Student: The target is a tetratricopeptide repeat protein from Streptomyces, possibly a single domain of it, and the binder is a nanobody. Both are numbered sequentially.

Target: MRGRRPRRGPRERAGNAPHSGGRPQRTDLRLNAQGRHPEAEALAREALAAHRELDRFTVVLRLGLARSLNGQSRHEEALAEAERTDELHRGLPEEQRGPETGAIQLATATALLGLDRSTEARTHAETAHAACRAAFGPAHHRTSEARELLDRMQGA

Starting nanobody: QVQLQQSGGGLVQAGGSLRLSCAASGRTLNLTQFGWFRQAPGKEREFVGGIYVSGGRTTYADSVRGRFTISRDDAKATVYLQMNSLKPEDTAVYYCATADTAGRLSDESSYDIWGQGTQVTVSS

Where is the site?

Tutor: It spans target helices bearing R45, R62 and residues from E76 to L88, plus the R52–L54 loop. Charged side chains mingle with leucines there. All structures and binding outcomes here are predictions, with no measured affinities behind them.

Student: What does R27K/S54A do to the nanobody? In CDR1, R27 hydrogen-bonds to the backbone of target R52. In CDR2, S54 rests against target E83 and R84 and hydrogen-bonds to E87.

Tutor: It gives a predicted loss, with no reliable pose. Alanine lacks serine's hydroxyl and lysine lacks arginine's guanidinium, so either hydrogen bond may matter.

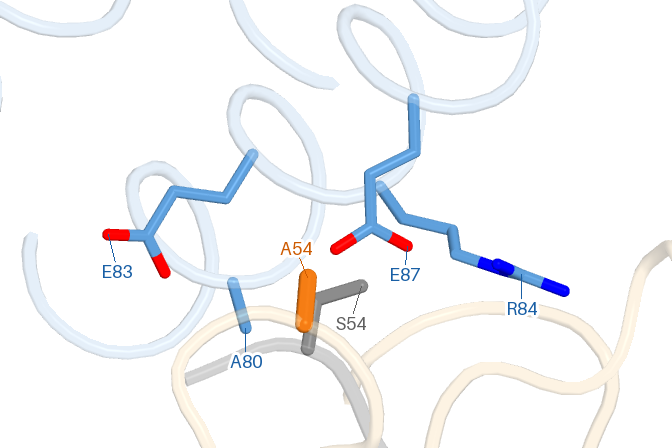
S54A beside target E83, R84 and E87, with the old side chain gray, the new one orange and target residues blue. These views use one predicted model apiece and draw its polar contacts as dashes; the discussion ignores those that don't recur across predictions.

Student: And S54D/A102Y? S54 bonds to target E87, while A102 in CDR3 lies against target E81 and makes backbone hydrogen bonds to it and R45.

Tutor: The predicted loss is large, and the placement uncertain. Aspartate could repel the target glutamates, and tyrosine may not fit.

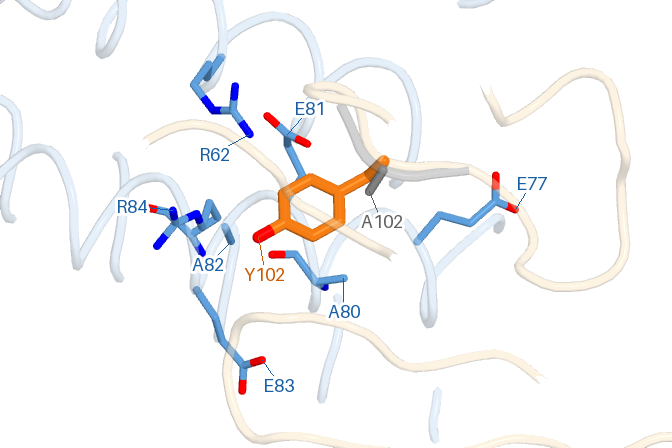
A102Y laid onto the parent's pose, near target E77, A80 and E81.

Student: What about D100E/R104S in CDR3? These residues make backbone hydrogen bonds to target R62 and E77, respectively.

Tutor: That is a predicted gain, so this design becomes the parent. E100 keeps its bond, S104 only grazes E77, and binder N30 adds a backbone bond to target R62. Glutamate's longer reach might suit the target's arginines, but neither substitution is isolated.

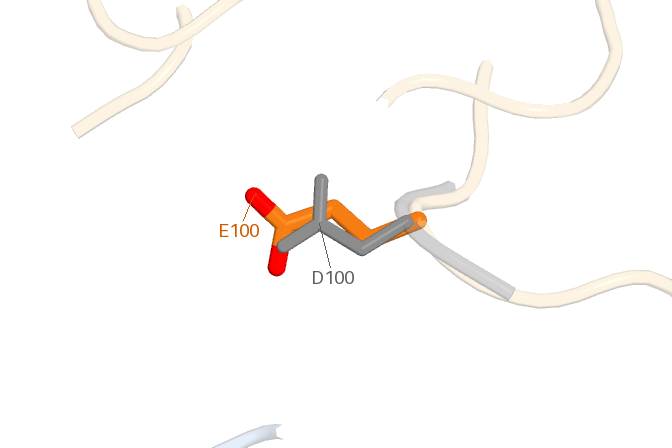
D100E, with no target residue close enough to be drawn.

Student: How does L29D/Q33E fare? L29 leans on target L54 and bonds through its backbone to R84; Q33 has no lasting contact.

Tutor: It suffers a large predicted loss and finds no convincing pose. A charge against the target's leucine is a plausible cause, though Q33E may contribute.

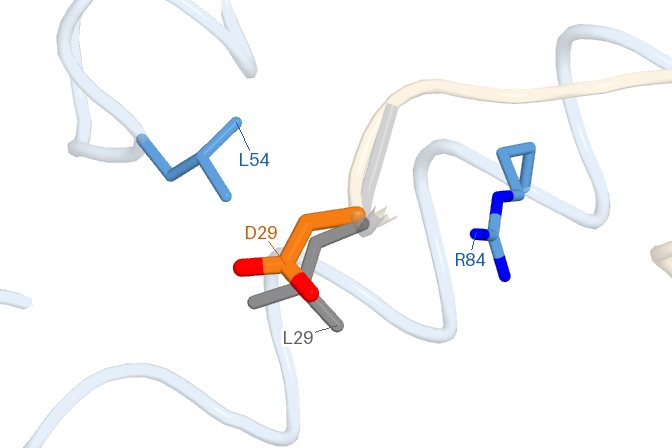
L29D laid onto the parent's pose, near target L54 and R84.

Student: What about N30L? This CDR1 asparagine touches target L54 and makes that backbone bond to R62.

Tutor: A predicted gain makes it the new parent. L30 trades those contacts for packing against target L88. This lone substitution earns the credit, probably by covering a nonpolar patch.

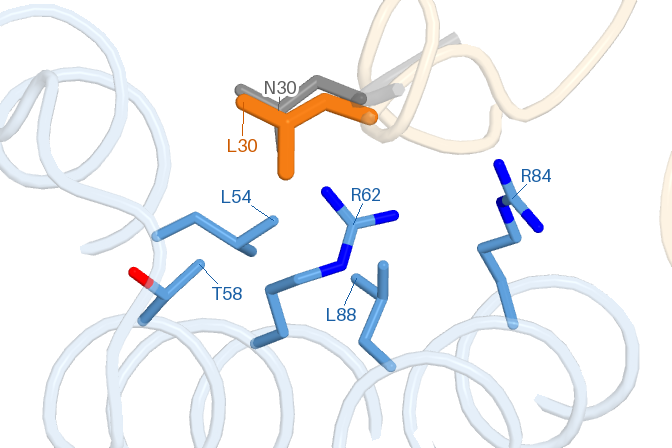
N30L among target L54, R62, R84 and L88.

Student: And L30K/S54N, where L30 meets target L88 and S54 bonds to target E87?

Tutor: The predictions show a large loss and no dependable pose. Lysine may suit the leucine patch poorly, while asparagine, though polar, may not reproduce serine's geometry.

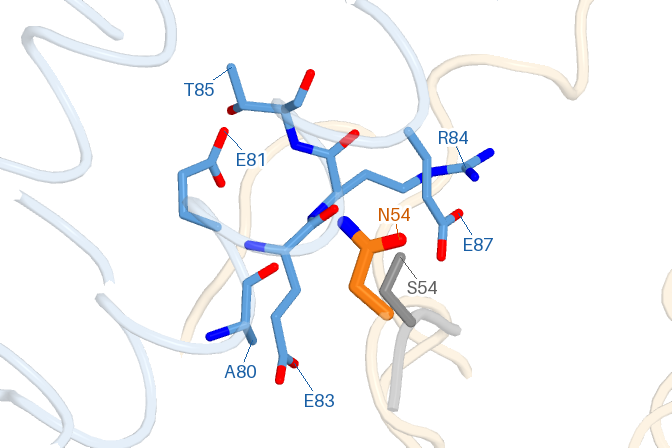
S54N laid onto the parent's pose, near target E83, R84 and E87.

Student: What happens with R27I/L31M? R27 lies against target R52, despite their like charges, and bonds to its backbone. L31 makes a backbone bond to target R84.

Tutor: The result is a large predicted loss. M31 keeps its bond and binder L30 adds a backbone bond to target R62, but I27 hardly reaches R52. Arginine's hydrogen bond and packing may outweigh its repulsion, although methionine could share the blame.

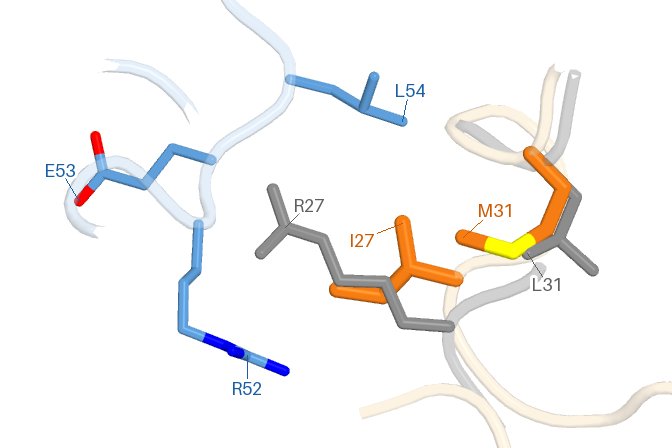
R27I/L31M, with target R52, E53 and L54.

Student: And L31G/T32F? L31 has that backbone bond, and T32 hydrogen-bonds to target R62 while resting on R84.

Tutor: Here there is a large predicted loss, with the pose unresolved. Glycine may loosen CDR1, and phenylalanine puts a bulky ring where a hydroxyl serves.

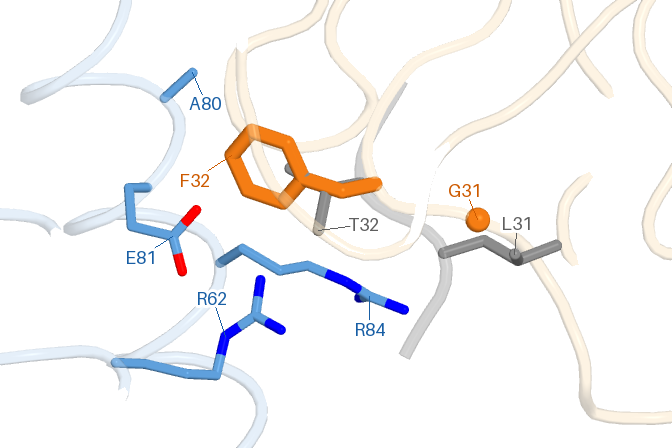
L31G/T32F laid onto the parent's pose, near target R62, E81 and R84.

Student: What of V53S/G103Y? V53 in CDR2 just brushes target R84, and G103 in CDR3 just brushes target E77.

Tutor: They bring a large predicted loss and no trustworthy pose. Such light contacts do not explain it; perhaps these residues shape their loops.

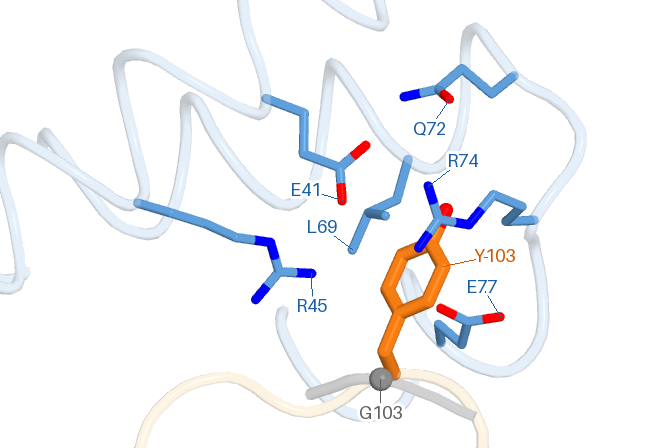
G103Y laid onto the parent's pose, near target R45, L69, R74 and E77.

Student: How about R27Q/A102D? R27 holds target R52, while A102 nestles against target A80 and E81, its backbone bonding to R45 and E81.

Tutor: Expect a large predicted loss, without a settled pose. Aspartate would bring like charge toward E81, and glutamine may be too short to replace arginine.

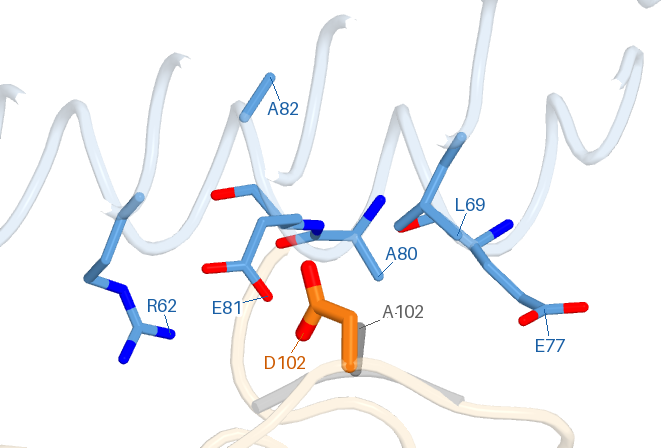
A102D laid onto the parent's pose, near target E77, A80 and E81.

Student: And T32S/E100D? T32 contacts target R62 and R84. In this parent, E100 forms a salt bridge with target R52 besides its backbone bond to R62.

Tutor: Predicted binding is essentially unchanged, so the parent stays. S32 keeps threonine's contacts, suggesting a hydroxyl suffices. D100 loses the salt bridge, perhaps offset by new packing of binder L30 on target R52 and L54, and binder V53 on target R84.

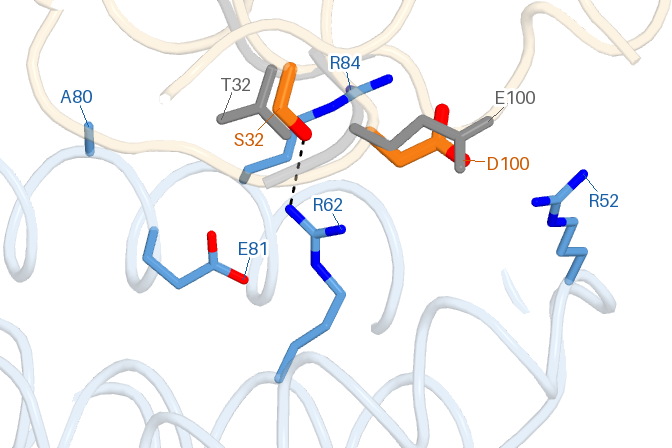
T32S/E100D, with target R52, R62 and R84.

Student: What about S54R/E100D, changing the partners of target E87 and R52?

Tutor: A large predicted loss follows, with no clear pose. Since E100D is tolerated alongside T32S, suspicion falls on S54R. Its charge complements the target glutamates, but its bulk may not fit beside target R84.

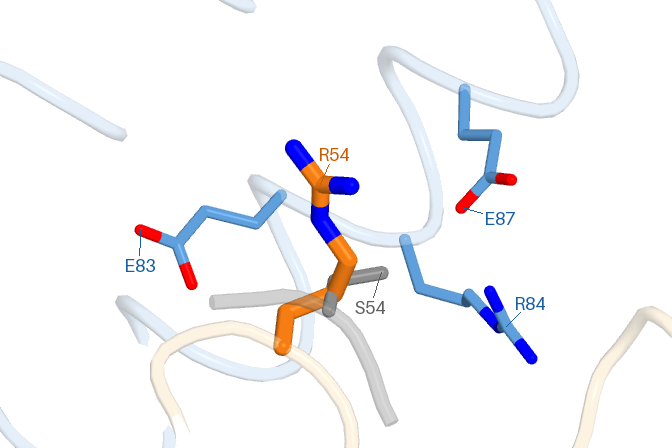
S54R near target E83, R84 and E87.

Student: And S54I/G103N? S54 sits by target E83, R84 and E87, and G103 skims target E77.

Tutor: This is a predicted loss. I54 still packs against E83 and R84 but cannot bond to E87. N103 touches target R45 and hydrogen-bonds to R74, and binder L29, L30 and Y52 gain packing. The missing hydroxyl or missing glycine flexibility may outweigh these additions.

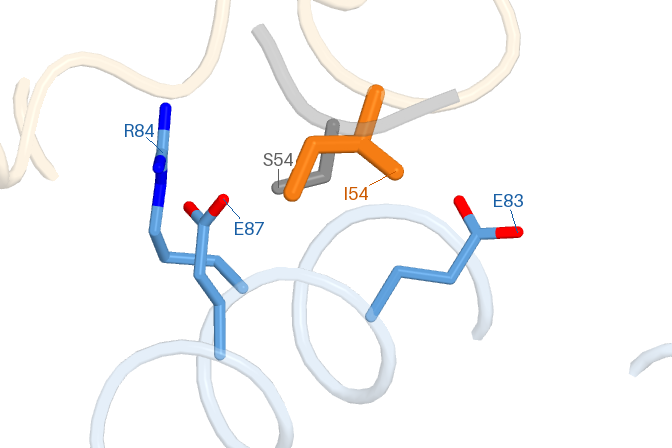
S54I beside target E83, R84 and E87.

Student: What does A102L/S104R do? A102 fits against target A80 and E81; S104 has only a faint contact with target E77.

Tutor: It produces a large predicted loss, leaving the pose in doubt. The starting design accommodates R104, so crowding by leucine seems the likelier cause.

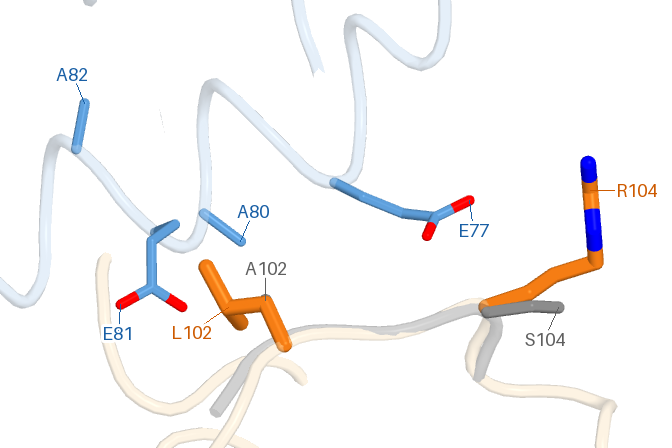
A102L/S104R laid onto the parent's pose, near target E77, A80 and E81.

Student: How about L29D/L31K? Both leucines make backbone bonds to target R84, and L29 also touches target L54.

Tutor: The pair incurs a large predicted loss, with no credible placement. Aspartate may again be a poor neighbor for L54, and lysine could repel R84.

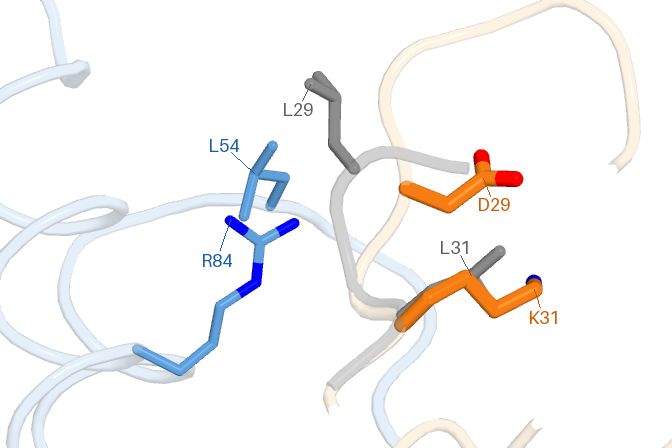
L29D/L31K laid onto the parent's pose, near target L54 and R84.

Student: And L29I/D107S? L29 contacts target L54 and R84, whereas D107 in CDR3 has no steady partner on the target.

Tutor: This yields a predicted gain and is carried forward. I29 keeps both contacts, S107 stays uninvolved, and binder S104 gains a backbone bond to target E77. Isoleucine preserves the nonpolar packing and serine may let CDR3 settle differently, but their contributions cannot be separated.

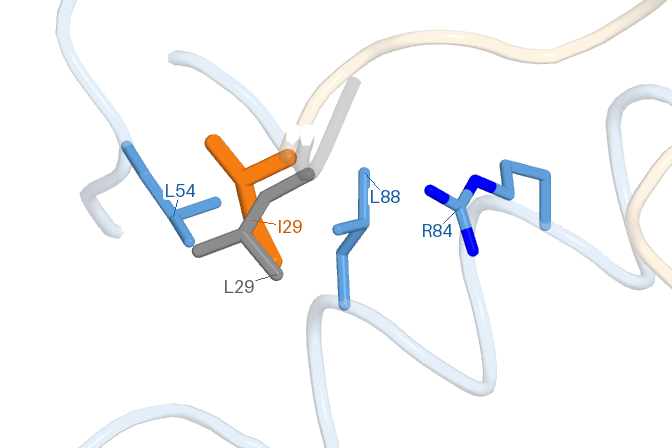
L29I beside target L54, R84 and L88.

Student: Which design is best overall?

Tutor: That one, carrying L29I/N30L/D100E/R104S/D107S. It shows a large predicted gain over the start, with a confidently modelled interface.

Its sequence is: QVQLQQSGGGLVQAGGSLRLSCAASGRTILLTQFGWFRQAPGKEREFVGGIYVSGGRTTYADSVRGRFTISRDDAKATVYLQMNSLKPEDTAVYYCATAETAGSLSSESSYDIWGQGTQVTVSS

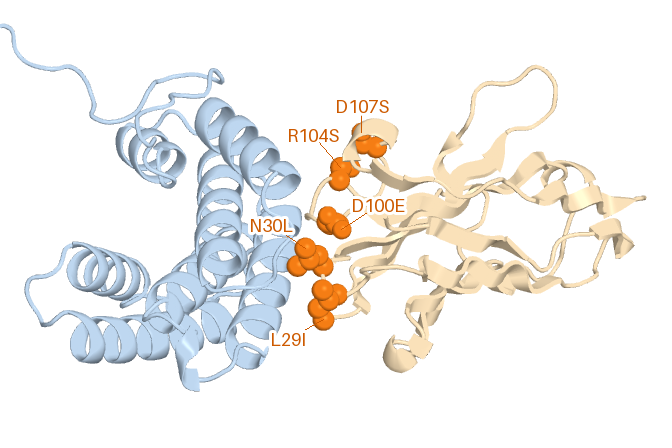
The final complex, target pale blue and binder pale orange, with side chains that differ from the start as orange spheres.

Student: What does this target want from a binder?

Tutor: The predictions favor nonpolar side chains at binder positions 29 and 30, against target L54 and L88, and arginine at 27 for the backbone of target R52. They favor small hydroxyl residues at 32 and 54, for target R62 and E87, and alanine at 102, whose backbone bonds to target R45 and E81. Binder E100 pairs with target R52, though aspartate can be tolerated.

Binder Y52 on target A80, R57 bridging target E76 and E83, and T101 against target R45 and L65 also carry the interface, but are never varied.

The predictions argue against charges at binder positions 29 to 31, bulk at 32, 102 or 103, and replacing R27 or S54. Those warnings come from paired substitutions, so each is an inference.